# Fitting a nanobody to a helix beside a strand surface

The surface here asks two things of a binder at once. One part is a helix with greasy side chains set among acidic and basic ones. Beside it lie strands and loops where small residues, exposed backbone and scattered charges alternate. A binder has to bury the greasy patches without stranding a charge or forcing a bulky group into a tight spot.

The target is a DUF402 domain-containing protein from Paenibacillaceae, and the binder is a nanobody. Every structure and every verdict on binding below is computed; no experiment stands behind any of them.

Target sequence: MNNDCEVNVISPILPGVGIGIFTLKNHIKNYYDILKYYTVDKLDPYCEDDRKYAFLRSPFQMVFCIADCVHVVFHTMNGKLIEVTVLNGYKGCFNNRIYVGMPLSKFIELEPEFFCDVAAGIECYKHPQIKGISINHDPYFKIVESISVYVEEMYDENLEQIRKFERGDW

Starting nanobody, the first template: EVQLVESGGGLVQPGGSLRLSCTASGMTSSRYDIGWYRQAPGNQRELAATITVTDLTFYADSVKGRFTISRDKNTVYLQMNSLKPEDTAVYYCHLNDLRRPGGGVHYWGQGTQVTVSS

Structure prediction before any mutation:
Amino acid sequence: MNNDCEVNVISPILPGVGIGIFTLKNHIKNYYDILKYYTVDKLDPYCEDDRKYAFLRSPFQMVFCIADCVHVVFHTMNGKLIEVTVLNGYKGCFNNRIYVGMPLSKFIELEPEFFCDVAAGIECYKHPQIKGISINHDPYFKIVESISVYVEEMYDENLEQIRKFERGDW
Amino acid sequence: EVQLVESGGGLVQPGGSLRLSCTASGMTSSRYDIGWYRQAPGNQRELAATITVTDLTFYADSVKGRFTISRDKNTVYLQMNSLKPEDTAVYYCHLNDLRRPGGGVHYWGQGTQVTVSS
Repeated sequence: MNNDCEVNVISPILPGVGIGIFTLKNHIKNYYDILKYYTVDKLDPYCEDDRKYAFLRSPFQMVFCIADCVHVVFHTMNGKLIEVTVLNGYKGCFNNRIYVGMPLSKFIELEPEFFCDVAAGIECYKHPQIKGISINHDPYFKIVESISVYVEEMYDENLEQIRKFERGDW
Repeated sequence: EVQLVESGGGLVQPGGSLRLSCTASGMTSSRYDIGWYRQAPGNQRELAATITVTDLTFYADSVKGRFTISRDKNTVYLQMNSLKPEDTAVYYCHLNDLRRPGGGVHYWGQGTQVTVSS
């Protein structure tokens, strides 16, 4: 192996916690051995290349595209990991049975308590009790396109809670 | 449908000032970053300034200290002072709706021309 922080693609997807070695709220410095070799482009709202590539999704959110199928996002103000998204090619599951690439109809059948958050303008499914997970679908192909776990504070309805997280107030 | 309506562009002499405005409508939430990109002929579009839902601001090095972004409800303003010929570009209002994990949805205005020349 050419580094100590090899990313596997089979770890369970853990809502509000993380995926594999990527633990939500962990500081970017703890991943230096993986991340130090990435080339960072200036602001690019999209990333379609899953090689060792990084970009600023906004001035405040840096995305690392690790392996073919894992995106990790750090907040630039505090250095903390706020999101892990797994994409096509990832083999790990949420709840032992929900995976990237599965038919959306099968997902709905297996997890009927998830509901679509139409208020976001992008169709994604969230659970009323299981926080910190989003099942993102491809509305054209009707599949689970990606699965994200994330820091709830960044999506809090109360903006003051977001400000506290961004600015390091605990 | 999200719409961005820009105004305030024009012709100005070096050292002059302009104030751009952009009014956003059709959003289903107030959770968005909004700001300004610019594109000079033959160049790639670049971010000039942005302001987040939590009032964090960013300025490109080329405009820092001369441009000020501000937000009043659904309207964002770019106060551009001490304008230089290098600031000549089409300025695009940009909205990034950050309600979904995994990336936002991007909306663009039609652009307003700013020309700085003697």

Residues are numbered sequentially along each chain as shown, not by an antibody scheme. In the starting model, the nanobody's CDR2 lies against the target's helix and the nearby Phe60, CDR3 crosses the strands, and CDR1 reaches the loop at Asp156 and Glu157. Each mutant is compared with the template, the best design so far, and "scores" always refers to predicted binding.

## CDR2 and CDR1 against the helix

The first mutant carries two swaps, Leu56Pro in CDR2 and Arg100Gln in CDR3. It scores far below the template, which stays in place. Pro56 still packs against target Phe60 and Met77, as Leu56 does. Arg100 rests on target Asn136, while Gln100 moves to Ile122 and Glu123 and its side chain hydrogen-bonds to the backbone of Glu123. Contacts from Val53 to target Leu159 and from His106 to target Pro45 disappear. One possible factor is the loss of a positive charge near acidic Glu123, but the swaps come together and neither can be blamed alone.

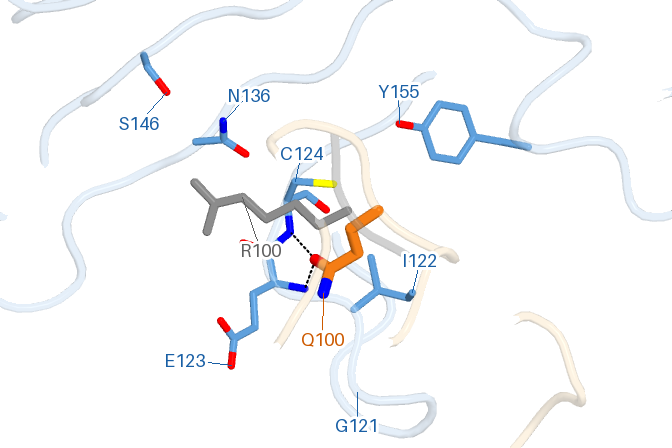
Close-up of Arg100Gln, with the old side chain gray, the new one orange, and target residues including Ile122, Glu123 and Asn136 blue. Only one of the repeated predictions is pictured each time, with dashes for its possible hydrogen bonds; the text counts only contacts that most of the models share.

The next mutant has a single swap in CDR2, Thr54Asn. It is expected to hurt binding badly, so the template is unchanged. Thr54 sits over the helix, packing on target Ile162 and Arg163 and hydrogen-bonding to Glu166. For Asn54 the model finds no placement it can trust, so there are no new contacts to interpret. Asparagine is polar too, but it lacks threonine's methyl group, which may matter beside Ile162.

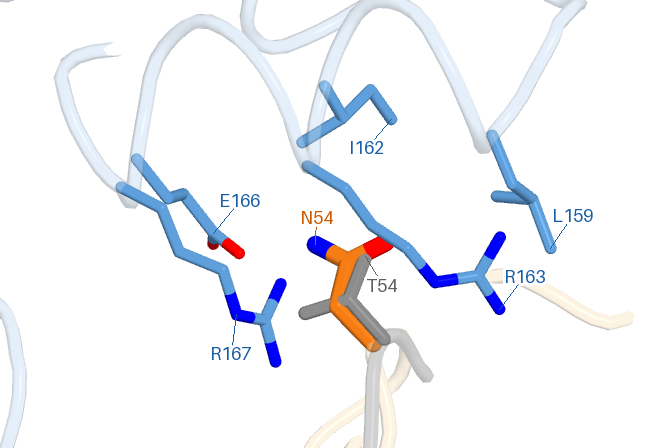
Close-up of Thr54Asn, laid onto the earlier design's pose, with target residues Leu159, Ile162, Arg163, Glu166 and Arg167.

Arg31Leu in CDR1 and Leu56Phe in CDR2 are swapped together in the following mutant. Predicted binding drops far below the template, and neither swap is kept. Arg31 hydrogen-bonds through its side chain to the backbone of target Asp156 and Glu157; Leu31 packs on Tyr155 and Glu157 instead. Phe56 keeps Met77 but loses Phe60. New hydrogen bonds, from Ser29 to Glu157 and from the backbone of Arg99 to Lys126, do not rescue the score. Leucine cannot replace arginine's polar contacts, which may contribute, though the pairing leaves the share of each swap open.

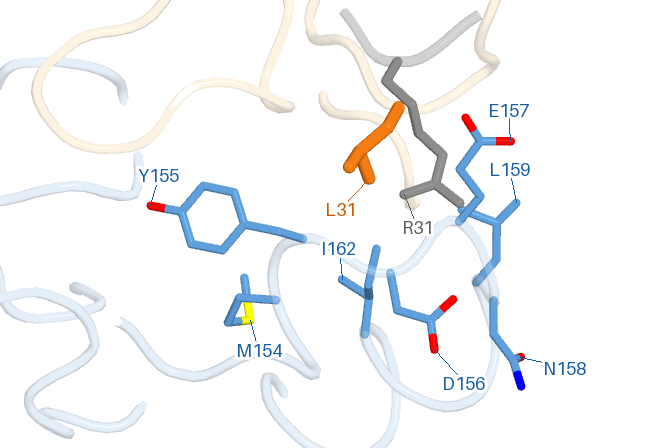
Close-up of Arg31Leu, with target residues including Tyr155, Asp156 and Glu157.

## CDR3 across the strands

Gly103Thr adds a small polar side chain to CDR3. The mutant scores level with the template and is not carried forward. Both Gly103 and Thr103 only graze target Arg57. Nearby, Arg99 gains packing on Ile122 and a backbone hydrogen bond to Lys126, and the backbone of Gly102 gains one to Arg57. The new side chain itself finds little to hold, which may be why so little changes.

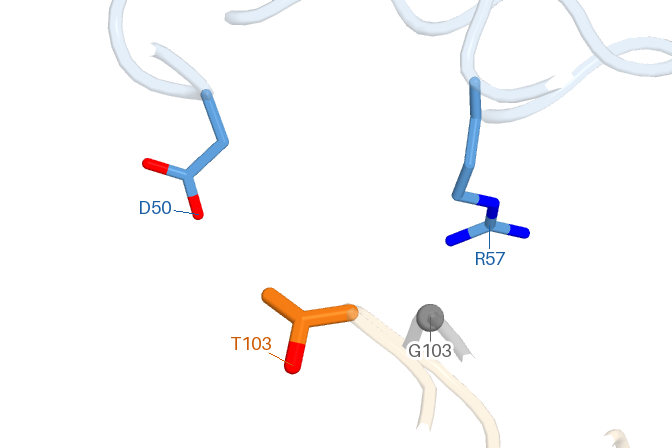
Close-up of Gly103Thr, with target residues Asp50 and Arg57.

One position earlier, Gly102His puts an aromatic ring where there was no side chain. No real change in binding is predicted, and the template stays. Gly102 makes a backbone hydrogen bond to target Glu83; His102 gives that up and packs on Thr85. Arg31 also gains a hydrogen bond to the backbone of Tyr155. The gains and the loss plausibly offset each other.

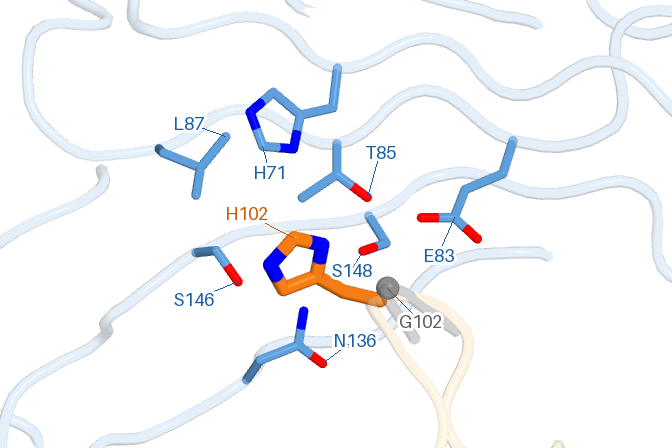
Close-up of Gly102His, with target residues including Glu83 and Thr85.

At the start of CDR3, Asp97Ile trades an acid for a greasy side chain. This mutant also comes out about even, so Asp97 remains. Asp97 has no steady partner on the target, whereas Ile97 packs on Ala120. Pro101 gains a contact with Glu83, while His106 loses Pro45. Alanine offers a small greasy surface, so the new contact may be worth little.

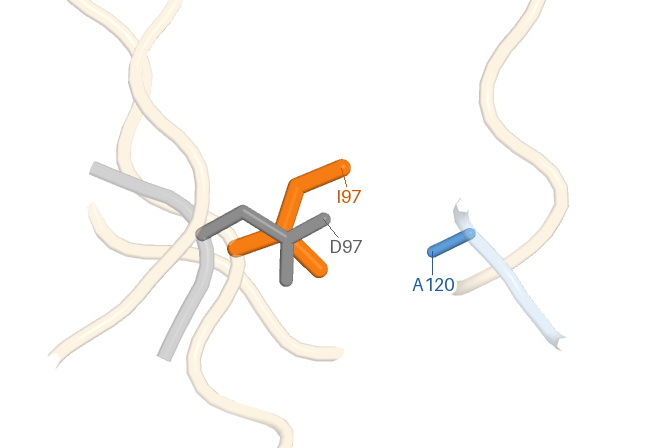
Close-up of Asp97Ile, with target residue Ala120.

## CDR2 between Phe60 and Glu166

Thr52Asn exchanges one small polar side chain for another in CDR2. The mutant scores above the template and becomes the new one. Thr52 packs on target Phe60; Asn52 keeps that contact and adds a hydrogen bond to Glu166. Around it, Asp33 now hydrogen-bonds to Ser58 and packs on Phe60, which Thr50 also touches. The amide's extra hydrogen-bonding capacity beside an acid is a likely part of the gain.

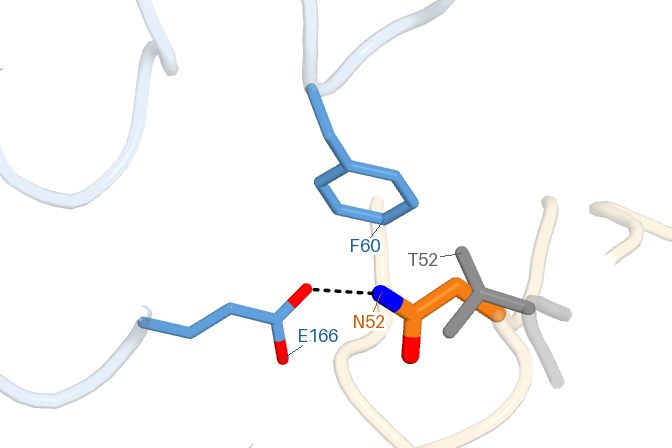
Close-up of Thr52Asn, with target residues Phe60 and Glu166.

Two tyrosines enter together in the next mutant, Thr54Tyr in CDR2 and His106Tyr in CDR3. A large loss is predicted, and the Asn52 template stands. In it, Thr54 packs on target Ile162 and Arg163, hydrogen-bonds to Glu166 and makes a backbone hydrogen bond to Arg163. His106 packs on Pro45 and hydrogen-bonds to its backbone. With both tyrosines the model yields no reliable arrangement, so the contacts cannot explain the fall. Tyrosine is much larger than threonine and may not fit against the helix, but His106Tyr could share the blame.

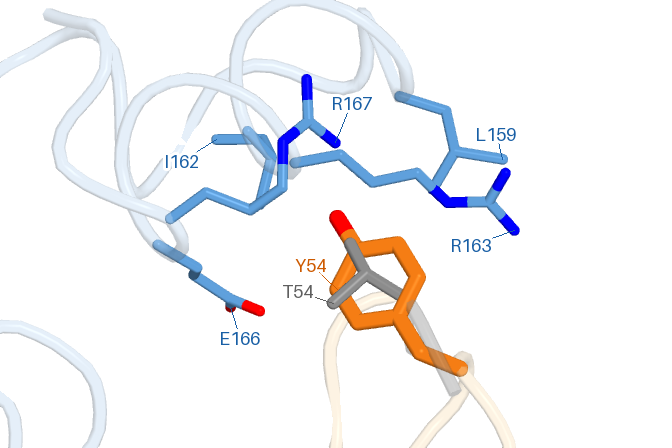
Close-up of Thr54Tyr, with target residues Leu159, Ile162, Arg163, Glu166 and Arg167.

## CDR3 around Arg57

Gly104Ala adds a single methyl group to CDR3. It is expected to help, and Ala104 joins Asn52 in the template. Gly104 merely brushes target Arg57, while Ala104 packs on it. Arg100 also regains a contact with Asn136. A methyl is small enough to add contact without much crowding, which may be why this swap pays.

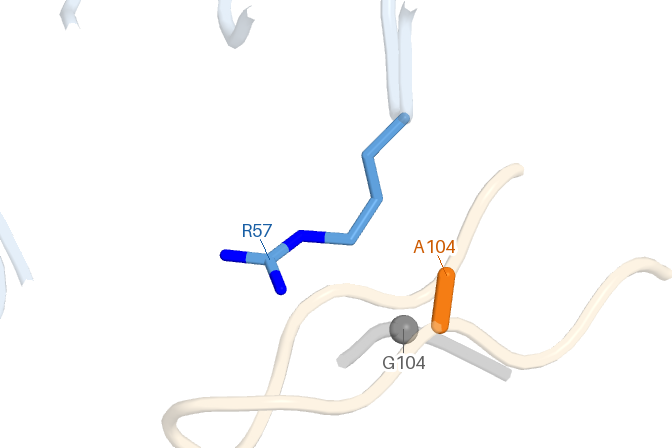
Close-up of Gly104Ala, with target residue Arg57.

Arg99Gly and Gly103Ser come as a pair, one removing a long charged side chain and the other adding a short polar one. Together they score above the template, and both are carried forward. Arg99 packs on target Ile122 and hydrogen-bonds to the backbone of Gly121; Gly99 just skims Ala119 and Tyr155. Ser103 has only light contact with Arg57 and Ile122. The neighbors shift more: Asp97 reaches Ala120, Leu98 packs on Arg57, and Arg100 trades Cys124 for Ala119. Removing bulk at position 99 may let the loop settle differently, but the pair does not show which swap matters.

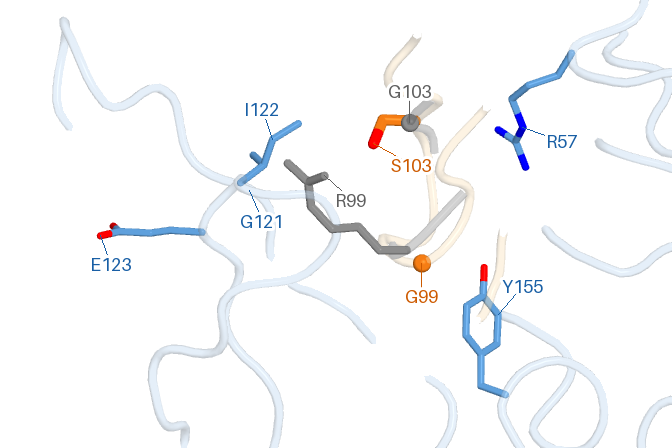
Close-up of Arg99Gly and Gly103Ser, with target residues including Arg57, Gly121, Ile122 and Tyr155.

## CDR1 and CDR3 along the strand edge

Arg31Leu returns, now paired with Val105Arg in CDR3. The mutant scores about the same as the template and is set aside. Leu31 gives up hydrogen bonds to the backbone of target Tyr155 and Asp156 but packs on Tyr155 and Glu157. Arg105 replaces Val105's packing on Ala120 and Ile122 with a salt bridge to Glu123, and Arg100 forms one there too. Ser30 gains hydrogen bonds to Glu157, while Asp97 loses Ala120 and Arg100 loses Ala119 and Ile122. New charge pairing may balance the lost greasy contact.

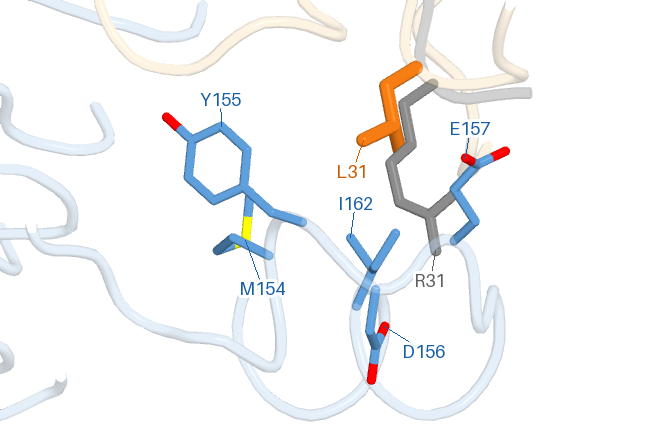
Close-up of Arg31Leu, with target residues including Tyr155, Asp156 and Glu157.

Leu98Phe and Arg100Asp change two CDR3 side chains at once. Predicted binding falls below the template, which is kept. Phe98 spreads from target Arg57 onto Ser58 and Gln61. Arg100, however, packs on Ala119, Ile122 and Asn136 and hydrogen-bonds to the backbone of Glu123, whereas Asp100 packs only on Cys124. Asp97 and Val105 also lose Ala120, and Val105 loses Ile122. Putting an acid near Glu123 is unfavorable on charge grounds, though Leu98Phe may contribute to the drop.

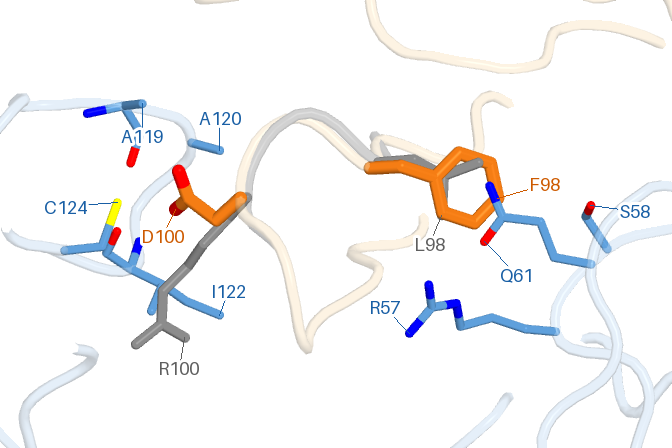
Close-up of Arg100Asp and Leu98Phe, with target residues including Arg57, Gln61, Ile122 and Cys124.

In CDR1, Ser29Lys brings in a long basic side chain. It neither helps nor hurts noticeably, and Ser29 stays. Ser29 hardly meets target Ala120, while Lys29 forms a salt bridge with Asp117 and packs on Ala119. Arg100 gains Cys124, and Pro101 gains Lys126. Salt bridges at a surface often return little because both charges must give up water, which could explain the flat result.

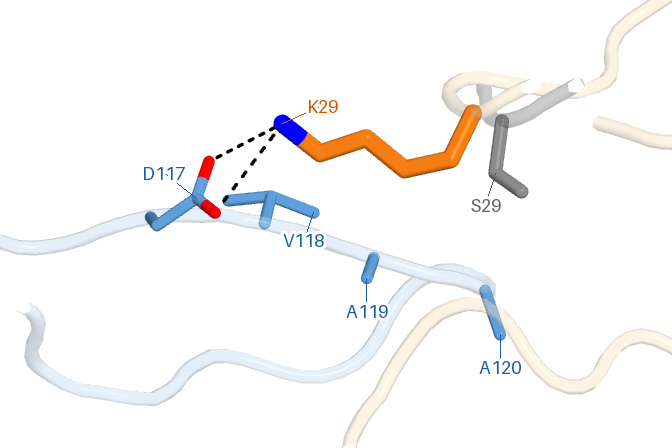
Close-up of Ser29Lys, with target residues Asp117, Val118, Ala119 and Ala120.

## Positions 52 and 97 revisited

Asn52Thr restores the original CDR2 residue within the improved template. The result is level, so Asn52 is retained. Thr52 still packs on target Phe60 but loses the hydrogen bond to Glu166. Asp33 loses Ser58 and Phe60, Phe58 also loses Phe60, and Arg31 gains Ile162. The advantage of asparagine seen earlier does not reappear here, so it probably depends on the rest of the interface.

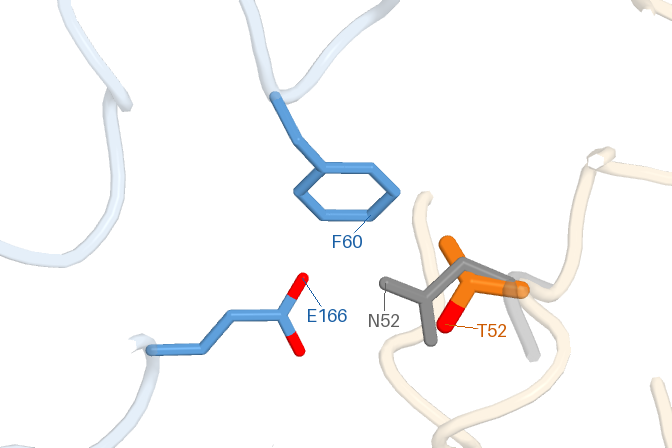
Close-up of Asn52Thr, with target residues Phe60 and Glu166.

Asp97Glu keeps the acid in CDR3 but lengthens it. The mutant scores below the template, and Asp97 is kept. Both side chains pack on target Ala120, so that contact does not account for the drop. Elsewhere, Asp33 loses its hydrogen bond to Ser58, Leu98 loses Arg57 and Arg100 loses Ala119, while Arg31 gains Ile162, Tyr37 gains Pro45 and Thr50 gains Phe60. The longer acid may disturb its neighbors, but the contacts do not settle it.

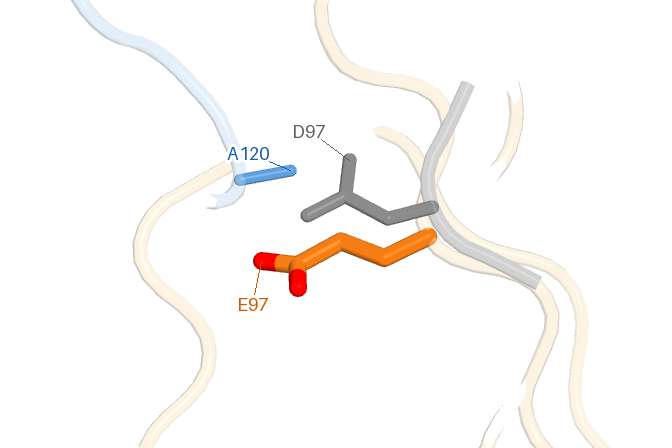
Close-up of Asp97Glu, with target residue Ala120.

The best design overall carries Thr52Asn, Arg99Gly, Gly103Ser and Gly104Ala, and its predicted binding is far above that of the starting nanobody.

Final nanobody: EVQLVESGGGLVQPGGSLRLSCTASGMTSSRYDIGWYRQAPGNQRELAATINVTDLTFYADSVKGRFTISRDKNTVYLQMNSLKPEDTAVYYCHLNDLGRPGSAVHYWGQGTQVTVSS

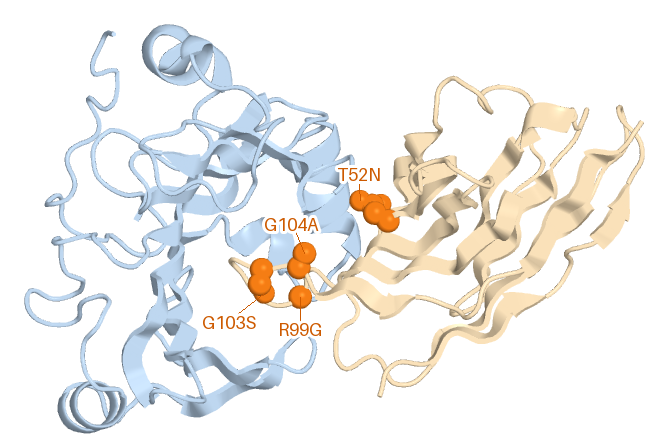
The whole final complex, with the target pale blue, the binder pale orange, and the side chains that differ from the start shown as orange spheres.

## What this target wants from a binder

The predictions favor a CDR2 that meets the helix with compact side chains. Binder position 54 looks the most demanding: threonine combines a small greasy surface with a hydrogen bond to target Glu166. Asparagine alone costs a great deal, and tyrosine does so in a paired mutant. Position 52 suits a small polar residue. Asparagine can add a bond to Glu166, but its edge over threonine varies with the template. Leucine at 56 covers Phe60 and Met77 and is worth keeping, although proline and phenylalanine were tested only alongside other swaps.

In CDR3, arginine at 100 fits the strand surface near Glu123. Both mutants that remove its positive charge score lower, each with a second swap present. Alanine at 104 has the clearest isolated support, as a small greasy contact for Arg57. Glycine at 99 with serine at 103 is favored only as a pair. Position 97 accepts aspartate or, in the earlier template, isoleucine, while glutamate is disfavored in the later one.

Arginine at 31 offers polar contacts to the loop near Asp156, but its importance is unresolved, since leucine accompanies both a large loss and a level result. The predictions advise against bulk at 54 and an acid at 100, and suggest that an added salt bridge, such as the one from Lys29, need not improve binding.